# Notebook: a three-helix minibinder against a YbjN domain-containing protein

The target is a YbjN domain-containing protein from Planctomycetota, and the binder is a 91-residue minibinder. Structures and binding changes alike come from a prediction model's computations; nothing here is measured in the lab.

Target sequence: MPGIDAVTDILAAVRDRAAASARFASLALEGERLRCRAKGAEAEAWYVVDRDGGRWSVALLTPDRWLSESVEGDMLEGRDSAEELVDDELVEVGFANRCGKVRHFRDEDKTYVFRTDVPLDGIGDVPAAIATFLLAFEAAFGQLGDMGGGD

Starting binder sequence: SPWGPGLTPEEEAKLEALLKIQREVLRELLEMPPEEWERMRREVLRRKIREHGMEEEVTEEEFEFMAKNLAVLLNVYRRRKERKERRAGGQ

Co-folded model of the target and the binder:
């Protein structure tokens, strides 16, 4: 397992790359977690990078039931899975690996979560890969995030 | 958003009905050619609201919120279809 300094260095590098993309409304490092506020959505939504079960993980978090249910409904009616939506974005940027399972659940704080491990097998430049995956994840879900905005 | 946390039971029941309507509208629109989606979006939505007996329960703001969400969903499907055609060598 990477030490605390390595985790912090990786998260700072991911934050800097995410900031350069201009795809998020705000960015905050909170311990071993990077939080990226979704841009353009009126409903509260966040993208996070953190450690989950000893692996790097990305998630979309929202307390908004309409947004969460609409994302789930789109997958059913559109016949594409969350994994396929992310893979479409990964193909566009030439990412070496594909998305694993995206879990969708409500956590104990009543926040809706779409979470997956960052697929890092065989990748040497870990911060760049995490940032690229984060941005692909945002691209896959970001258009759907606008649904919570209202006007 | 009116659909955030803390909904009353009545508001939750309304949300569930509107989400069902949204899914039915999306299903119907996806059976049409993509060039019809923008033109038909509001017409199909209005008809489905009527079929569910909810004309008087859906405000103008809620109707436009749903219409905007459908446009987002349809644009996602259009983009994905275009990418699949490009990858299959459809050019």
């Amino acid at each position: 397992m990477p030490g605390i300094d390595a985790v912090t260095d990786i998260l700072a590098a991911v934050r800097d790359r995410a900031a350069a993309s201009a795809r998020f409304a705000s960015l905050a490092l909170e311990g071993e977690r990077l939080r990226c506020r979704a841009k353009g959505a009126e409903a509260e939504a966040w993208y996070v990078v953190d450690r989950d079960g000893g692996r790097w993980s990305v998630a979309l978090l929202t307390p908004d039931r309409w947004l969460s249910e609409s994302v789930e409904g789109d997958m059913l009616e559109g016949r594409d899975s969350a994994e396929e939506l992310v893979d479409d974005e990964l193909v566009e940027v030439g990412f070496a690996n594909r998305c694993g399972k995206v879990r969708h659940f409500r956590d104990e704080d009543k926040t809706y979560v779409f979470r997956t491990d960052v697929p890092l097998d065989g990748i040497g430049d870990v911060p760049a890969a995490i940032a690229t995956f984060l941005l692909a994840f945002e691209a896959a879900f970001g258009q759907l995030g606008d649904m919570g905005g209202g006007d | 958003s009116p659909w955030g946390p803390g909904l009353t039971p009545e508001e939750e029941a309304k949300l569930e009905a509107l989400l069902k309507i949204q899914r039915e509208v999306l299903r119907e629109l996806l059976e049409m050619p993509p060039e019809e989606w923008e033109r038909m979006r509001r017409e199909v939505l209005r008809r489905k609201i009527r079929e569910h007996g909810m004309e008087e329960e859906v405000t103008e703001e809620e109707f436009e919120f749903m219409a905007k969400n459908l446009a987002v969903l349809l644009n996602v499907y259009r983009r994905r279809k275009e990418r699949k055609e490009r990858r299959a060598g459809g050019q």

The surface the binder covers has three parts. The first is an exposed aromatic side chain, the target's Trp66, with Arg65 and Glu69 beside it. The second is a broad acidic stretch: Asp74, Glu77, Asp80, Asp88, Glu89 and Glu92. The third is a segment near the end of the chain, around Gln143, Leu144 and Met147.

The starting binder meets this surface mainly with two helices. On helix 1, Leu15, Leu18, Leu19 and Gln22 gather on Trp66, while Arg27 pairs with Glu77. On helix 3, Phe65 and Met66 also reach Trp66, Val72 and Leu73 lie against Met147, and Arg80, Arg83, Lys84, Arg86 and Arg87 face the acids. Ser1 and Trp3, in the leading loop, add contacts at Asp64 and Trp66.

Each variant below is built on the reference, meaning the best design so far. A variant predicted to bind better becomes the new reference; otherwise the reference stands.

## 1. Leu19→Ile

The replacement is on helix 1 of the binder, where Leu19 packs against the target's Trp66 and Glu69. Isoleucine is equally greasy but branches closer to the backbone.

So here's the deal with the Leu19→Ile variant: it is predicted to bind the target worse. The model gives no trustworthy placement for Ile19, so its contacts can't be read. Since greasiness is unchanged, the difference in shape is the likelier problem. The reference stands.

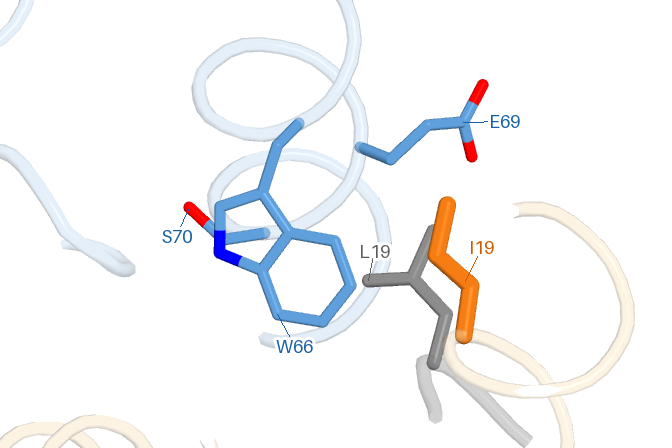
Close-up of Leu19→Ile, with the old side chain in gray, the new one in orange and the target's Trp66, Glu69 and Ser70 in blue. Each close-up shows one of several predicted models, with close polar atoms joined by dashes; the text follows the consensus of the predictions, so the two can differ.

## 2. Leu19→Lys with Arg87→Glu

Two replacements arrive together. Leu19 packs on the target's Trp66 and Glu69. Arg87, far along helix 3, forms salt bridges with Asp88 and Glu92, hydrogen-bonds to the backbone of Asp88 and rests on Val91.

Under Leu19→Lys and Arg87→Glu, the interface with the target is predicted to become far weaker. Neither new side chain is placed reliably. Glu87 would put a negative charge among the target's acids, which probably repels, but the pair can't be separated. The reference stands.

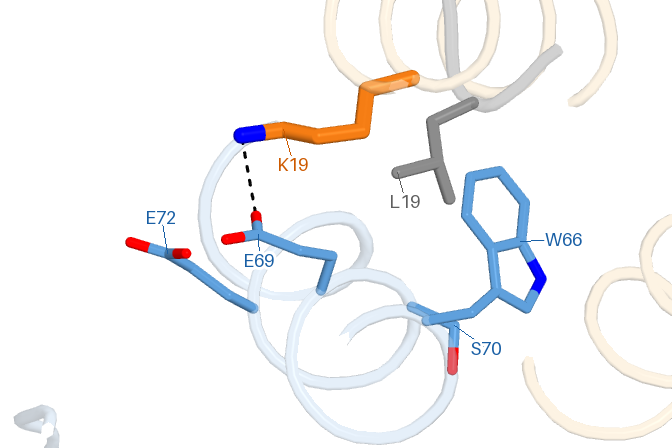
Close-up of Leu19→Lys, with the target's Trp66, Glu69, Ser70 and Glu72 drawn.

## 3. Arg80→Glu

Arg80 sits on helix 3 of the binder. It forms salt bridges with the target's Asp74 and Asp80, and packs on Asp80 and Leu85. The replacement reverses its charge.

Arg80→Glu seems to diminish the predicted affinity. The new contacts can't be read with confidence, but a negative side chain facing two aspartates is likely to lose the attraction and meet repulsion instead. The reference stands.

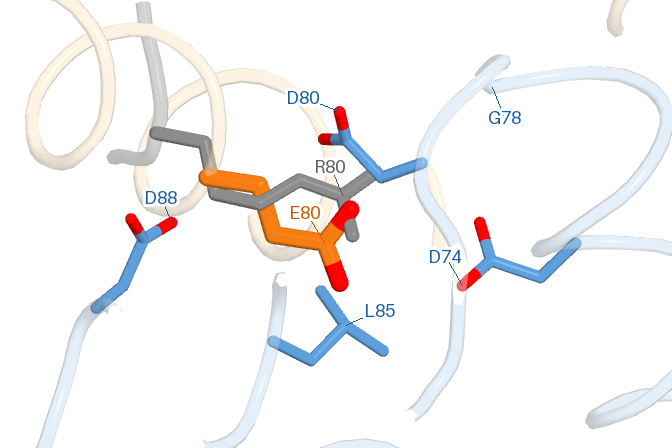
Close-up of Arg80→Glu, laid onto the earlier design's pose, with the target's Asp74, Gly78, Asp80, Leu85 and Asp88 drawn.

## 4. Glu12→Asp

Glu12 is near the start of helix 1 and has no steady contact with the target in the reference. Aspartate keeps the negative charge on a side chain one carbon shorter.

So here's the deal with the Glu12→Asp variant: the model expects it to bind the target worse. The placement of Asp12 is uncertain, and with no steady contact beforehand, the interface doesn't explain the loss. The reference stands.

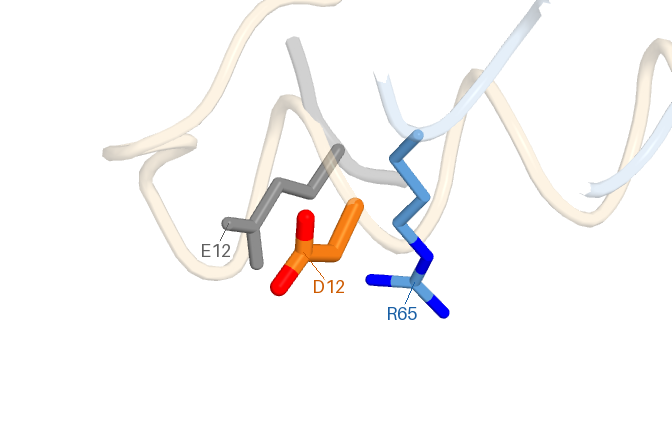
Close-up of Glu12→Asp, with the target's Arg65 drawn.

## 5. Asn69→Tyr with Arg87→Lys

Both replacements are on helix 3. Asn69 packs on the target's Met147. Arg87 holds Asp88 and Glu92 through salt bridges, hydrogen-bonds to the backbone of Asp88 and touches Val91.

Under Asn69→Tyr and Arg87→Lys, the interface with the target is predicted to become weaker. Neither new residue has a dependable position. Lys87 keeps the positive charge, so the much larger Tyr69 may be the harder one to fit, though the two are never separated here. The reference stands.

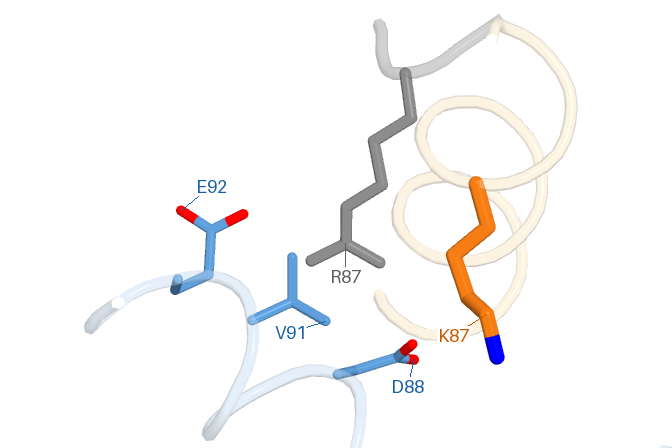
Close-up of Arg87→Lys, laid onto the earlier design's pose, with the target's Asp88, Val91 and Glu92 drawn.

## 6. Leu18→Met with Phe65→Met

Leu18 on helix 1 and Phe65 on helix 3 both pack on the target's Trp66. The two replacements put a flexible, greasy methionine at each position.

Leu18→Met and Phe65→Met together seem to leave the predicted affinity about where it was. The binder takes a different pose, in which neither methionine keeps a steady contact with the target. How that pose makes up for the lost packing isn't clear from these contacts. With no gain, the reference stands.

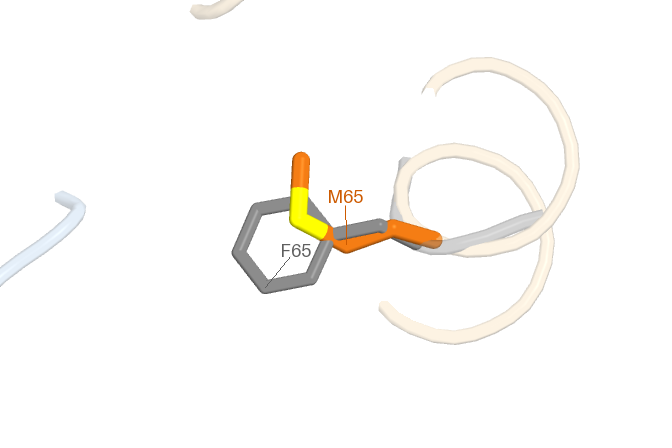
Close-up of Phe65→Met, with the old binder laid onto the new pose; no target residue is close enough to be drawn.

## 7. Gln22→Arg

Gln22 is on helix 1, packing on the target's Trp66 and hydrogen-bonding to Ser70. Arginine is longer and positively charged.

So here's the deal with the Gln22→Arg variant: it is predicted to bind the target far better. Arg22 keeps both old contacts and adds a hydrogen bond to the backbone of Trp66. Elsewhere, the binder's Ser1 now packs on Trp66, Glu12 pairs with Arg65 and Asn69 hydrogen-bonds to Trp66, while Leu26, Tyr77 and Arg80 each lose a packing contact. Arginine's longer reach and extra hydrogen-bonding capacity probably help. Arg22 is carried forward in the new reference.

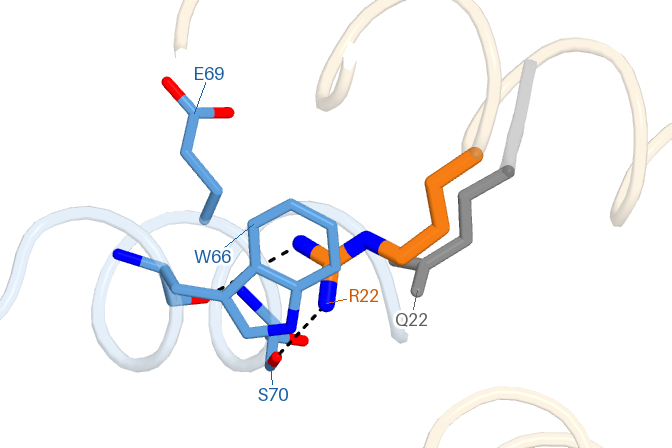
Close-up of Gln22→Arg, with the target's Trp66, Glu69 and Ser70 drawn.

## 8. Arg27→Asp with Arg83→Leu

Arg27 on helix 1 forms a salt bridge with the target's Glu77. Arg83 on helix 3 forms them with Asp88, Glu89 and Glu92, and packs on Glu92. One replacement reverses a charge; the other removes one.

Under Arg27→Asp and Arg83→Leu, the interface with the target is predicted to become far weaker. The new side chains aren't placed with confidence. Losing two positive charges opposite acids is the likely cause, with the shares unknown. The reference stands.

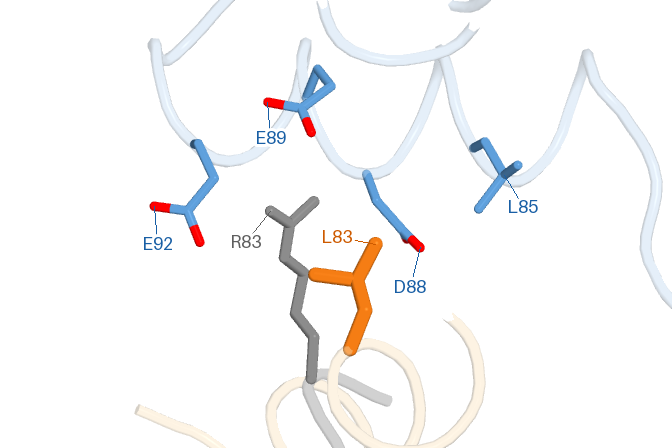
Close-up of Arg83→Leu, with the target's Leu85, Asp88, Glu89 and Glu92 drawn.

## 9. Val72→Asn

Val72 is on helix 3 and packs on the target's Met147. Asparagine is similar in size but polar.

Val72→Asn seems to diminish the predicted affinity by a large margin. The pose shifts, and Asn72 has only slight contact with Gly148 and Asp151. Arg27 gains packing on Glu77, Phe65 packs on Asp146 and Asn69 bonds to the backbone of Gly145. In exchange, Ser1 loses its backbone hydrogen bond to Asp64 and its packing on Trp66, and Glu12 loses Arg65. In this reference, a greasy side chain probably suits Met147 better than a polar one. The reference stands.

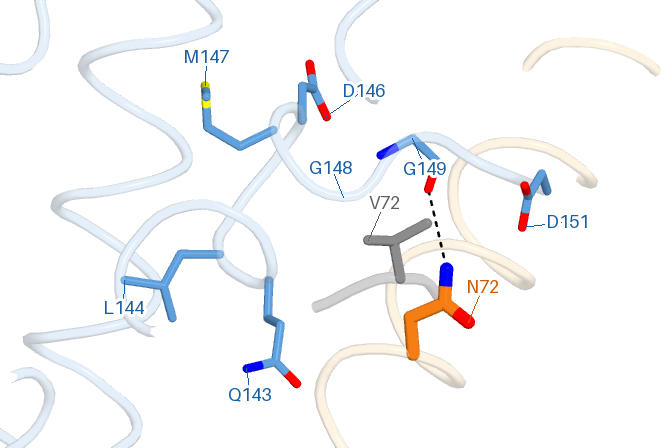
Close-up of Val72→Asn, with the target's Gln143, Leu144, Asp146, Met147, Gly148, Gly149 and Asp151 drawn.

## 10. Lys68→Arg with Leu73→Ile

Both replacements are on helix 3 and both are conservative. In the reference, Lys68 has only marginal contact with the target's Met147 and Asp151, and Leu73 only marginal contact with Ser70 and Leu144.

So here's the deal with the Lys68→Arg and Leu73→Ile variant: the model predicts that it binds the target far worse. Arg68 finds no steady partner, yet Ile73 packs on Gly145 and Arg22 packs on Ser70. These contacts don't account for so large a loss. The reference stands.

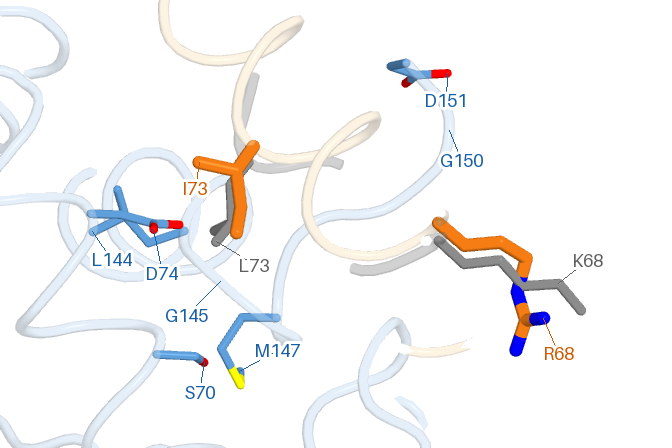
Close-up of Leu73→Ile and Lys68→Arg, with the target's Ser70, Asp74, Leu144, Gly145, Met147, Gly150 and Asp151 drawn.

## 11. Glu12→Met with Arg87→Glu

In the current reference, Glu12 forms a salt bridge with the target's Arg65. Arg87 pairs with Asp88 and Glu92, hydrogen-bonds to the backbone of Asp88 and packs on Val91 and Glu92.

Under Glu12→Met and Arg87→Glu, the interface with the target is predicted to become far weaker. Neither replacement has a reliable placement. Uncharged Met12 can't pair with Arg65, and Glu87 faces acids with the wrong charge; either or both may be responsible. The reference stands.

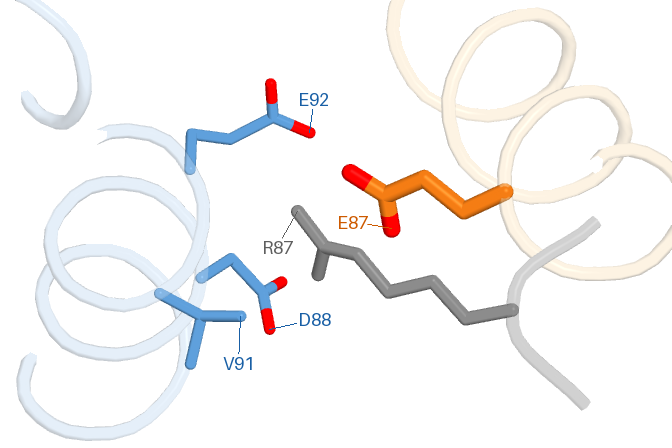
Close-up of Arg87→Glu, with the target's Asp88, Val91 and Glu92 drawn.

## 12. Ser1→Lys with Arg22→Ser

Ser1, in the leading loop, hydrogen-bonds to the target's Asp64, partly through its own backbone, and packs on Trp66. Arg22 packs on Trp66, hydrogen-bonds to its backbone and also bonds to Ser70.

Ser1→Lys and Arg22→Ser together seem to diminish the predicted affinity. Lys1 makes only slight contact with Glu42, and Ser22 keeps the packing on Trp66 but neither hydrogen bond. Arg27 gains packing on Glu77, while Glu12 loses Arg65 and Tyr77 loses Asp74. Serine is probably too short to replace arginine's bonds, though Lys1 may share the blame. The reference stands.

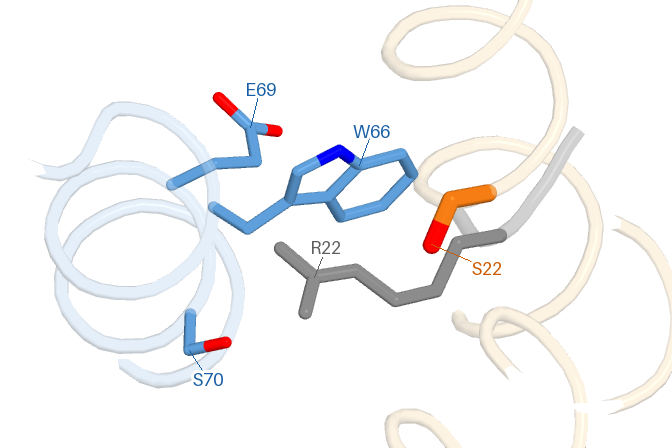
Close-up of Arg22→Ser, with the target's Trp66, Glu69 and Ser70 drawn.

## 13. Tyr77→His

Tyr77 is on helix 3 and packs on the target's Asp74. Histidine is a smaller, more polar ring.

So here's the deal with the Tyr77→His variant: it is predicted to bind the target worse. His77 has just a slight contact with the target's Arg79. Pro5 gains Pro63, the binder's Arg79 pairs with Glu89 and Arg80 packs on Asp80. Against that, Glu12 loses Arg65, Arg22 loses the backbone of Trp66 and Arg23 loses Glu69. The smaller ring probably gives up packing at Asp74. The reference stands.

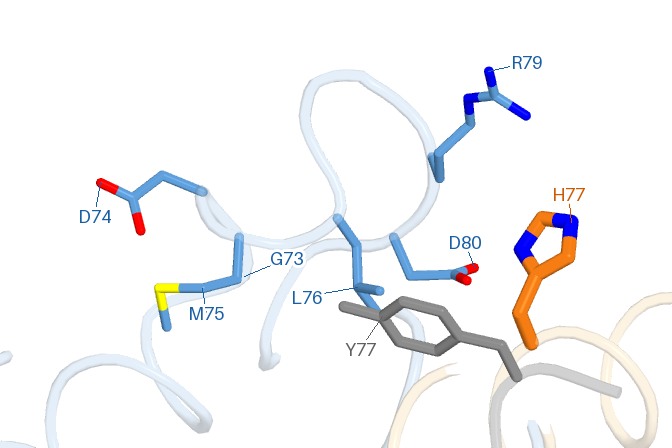
Close-up of Tyr77→His, with the target's Gly73, Asp74, Met75, Leu76, Arg79 and Asp80 drawn.

## 14. Asn69→Ser with Tyr77→His

The histidine replacement returns with a partner. Asn69 hydrogen-bonds to the target's Trp66 and packs on Trp66 and Met147; Tyr77 packs on Asp74.

Under Asn69→Ser and Tyr77→His, the interface with the target is predicted to become stronger. The pose shifts. Ser69 keeps its bond to and packing on Trp66 but leaves Met147, and His77 has no steady contact. Leu73 now packs on Gly145 and Asp146, and Arg22 packs on Ser70 instead of bonding to it; Arg23 loses Glu69 and Phe65 loses Met147. The smaller Ser69 may allow the shift, but it isn't tested without His77. Both replacements are carried forward in the new reference.

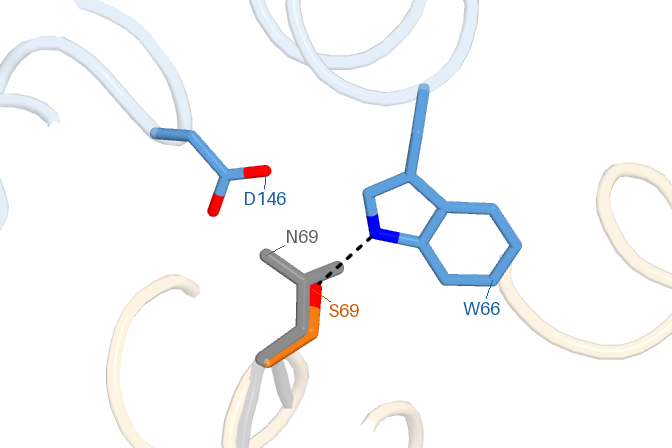
Close-up of Asn69→Ser, with the old binder laid onto the new pose and the target's Trp66 and Asp146 drawn.

## 15. Leu19→Phe

Leu19 on helix 1 now packs on the target's Arg65, Trp66 and Glu69. Phenylalanine is larger, flat and aromatic.

Leu19→Phe seems to diminish the predicted affinity by a large margin. Phe19 still packs on Trp66 and Glu69, and reaches Ser70 in place of Arg65. Lys68 pairs with Glu42, Ser69 bonds to Asp146 and Val76 packs on Gln143. But Ser1 loses its backbone bond to Asp64 and its packing on Trp66, and Arg22 loses the backbone of Trp66. The bulkier ring probably disturbs its neighbors. The reference stands.

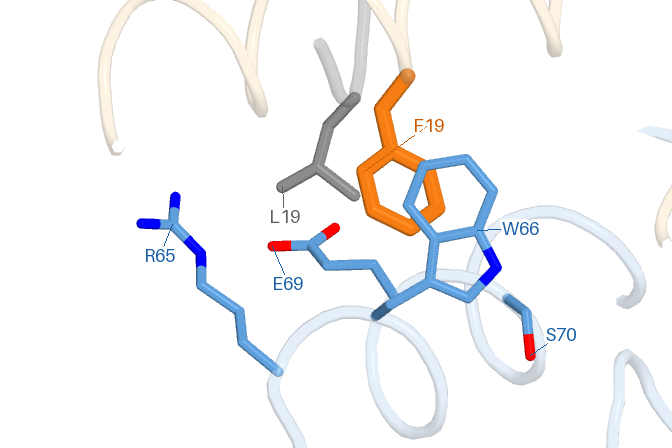
Close-up of Leu19→Phe, with the target's Arg65, Trp66, Glu69 and Ser70 drawn.

## 16. Arg22→His

Arg22 packs on the target's Trp66 and Ser70 and hydrogen-bonds to the backbone of Trp66. Histidine is shorter and often uncharged.

So here's the deal with the Arg22→His variant: the model expects it to bind the target far worse. The pose shifts, and His22 keeps only the packing on Trp66. Ser1 makes a backbone bond to Asp146, and Arg23 and Leu26 pack on Glu77, but Leu73 loses Gly145 and Asp146, and Val76 loses Gly145. Histidine's shorter reach likely costs the bond at Trp66. The reference stands.

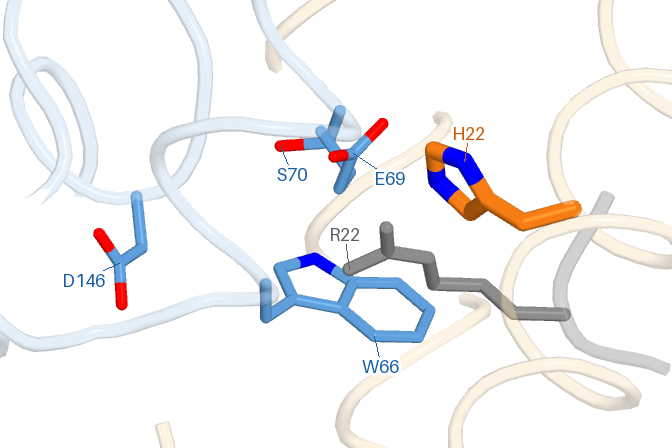
Close-up of Arg22→His, with the target's Trp66, Glu69, Ser70 and Asp146 drawn.

## 17. Ser1→Arg

Ser1 hydrogen-bonds to the target's Asp64, partly through its own backbone, and packs on Trp66. The replacement puts a long, positive side chain beside that aspartate.

Under Ser1→Arg, the interface with the target is predicted to become far weaker. Arg1 does form a salt bridge with Asp64 and packs on Ala43, but the backbone bond and the contact with Trp66 are gone. Arg23, Leu26 and Arg27 gain packing on Glu77, while Leu73 loses Asp146, Val76 loses Gly145 and Arg80 loses its bond to the backbone of Asp74. The large side chain probably can't sit as compactly as serine. The reference stands.

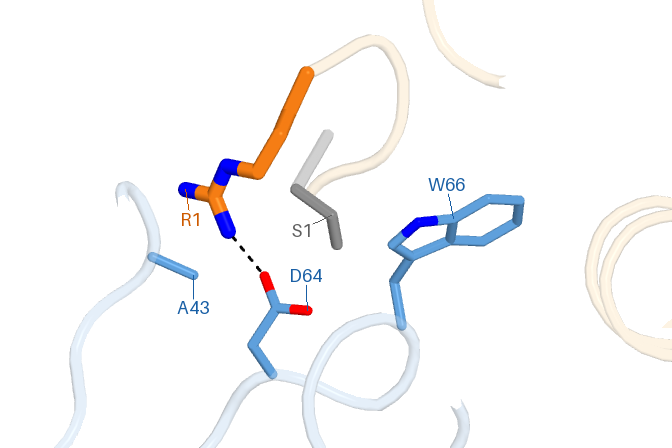
Close-up of Ser1→Arg, with the target's Ala43, Asp64 and Trp66 drawn.

## 18. Val72→Asn

This replacement is tried again, now with Ser69 and His77 in the reference. Here Val72 no longer packs on Met147; it has only marginal contact with the target's Gly145, Asp146 and Gly149.

Val72→Asn seems to enhance the predicted affinity. Asn72 hydrogen-bonds to Asp146 and packs on Gly149. Arg23 gains Gly73 and Glu77, and Leu26 gains Glu77, while Leu73 loses Asp146 and Val76 loses Gly145 and Gly148. With Asp146 as the neighbor, a polar side chain probably has more to offer than valine. Asn72 is carried forward.

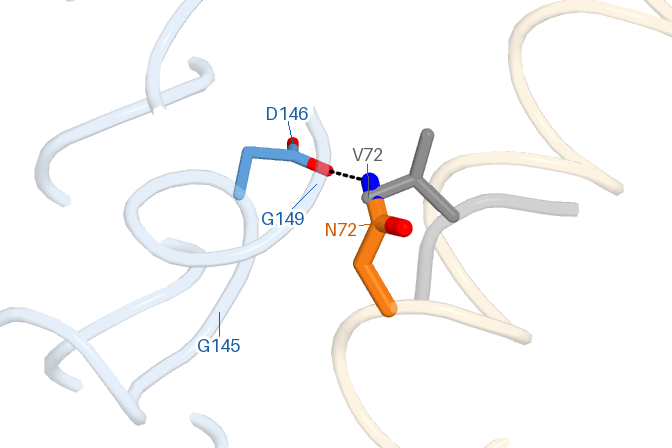
Close-up of Val72→Asn, with the target's Gly145, Asp146 and Gly149 drawn.

## The final design

The best design carries Arg22, Ser69, Asn72 and His77, and is predicted to bind far better than the starting one. Its modelled interface is confident.

Final binder sequence: SPWGPGLTPEEEAKLEALLKIRREVLRELLEMPPEEWERMRREVLRRKIREHGMEEEVTEEEFEFMAKSLANLLNVHRRRKERKERRAGGQ

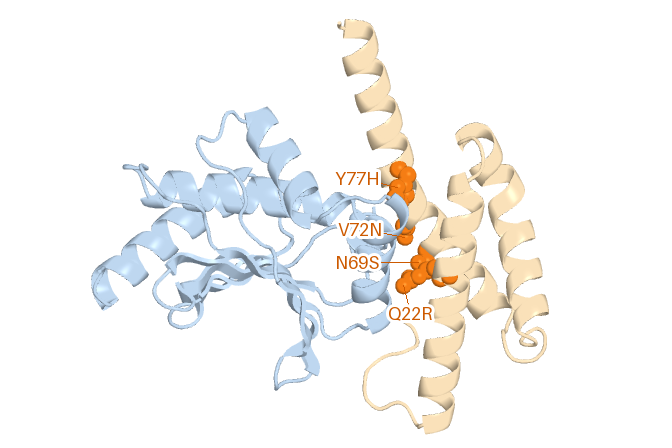
The whole final complex, with the target in pale blue, the binder in pale orange and the side chains that differ from the start as orange spheres.

## What this target wants from a binder

The predictions favor a close-fitting, greasy cluster around the target's Trp66. Leucine at binder position 19 is the clearest case: isoleucine, lysine and phenylalanine are all predicted to do worse, although lysine came with a second change. Positions 18 and 65 look more forgiving, since methionine at both left the prediction about level.

Position 22 favors arginine, which can lie on Trp66 while bonding to its backbone. Glutamine and histidine are predicted to be far worse, and serine worse in a paired test. Position 1 favors small serine beside Asp64; arginine is far worse there despite its salt bridge.

Across the acidic stretch, the predictions favor positive side chains. Arg80 is the best supported, as glutamate alone weakens the design. Positions 27, 83 and 87 point the same way, but were changed only in combinations. Negative side chains facing these acids are best avoided.

Near Asp146, the best choice depends on the pose. Asparagine at position 72 is predicted to hurt when valine rests on Met147, and to help once that position faces Asp146 and Gly149. Histidine at 77 is predicted to hurt alone but belongs to a better design alongside Ser69. A replacement here is worth retesting whenever its surroundings change.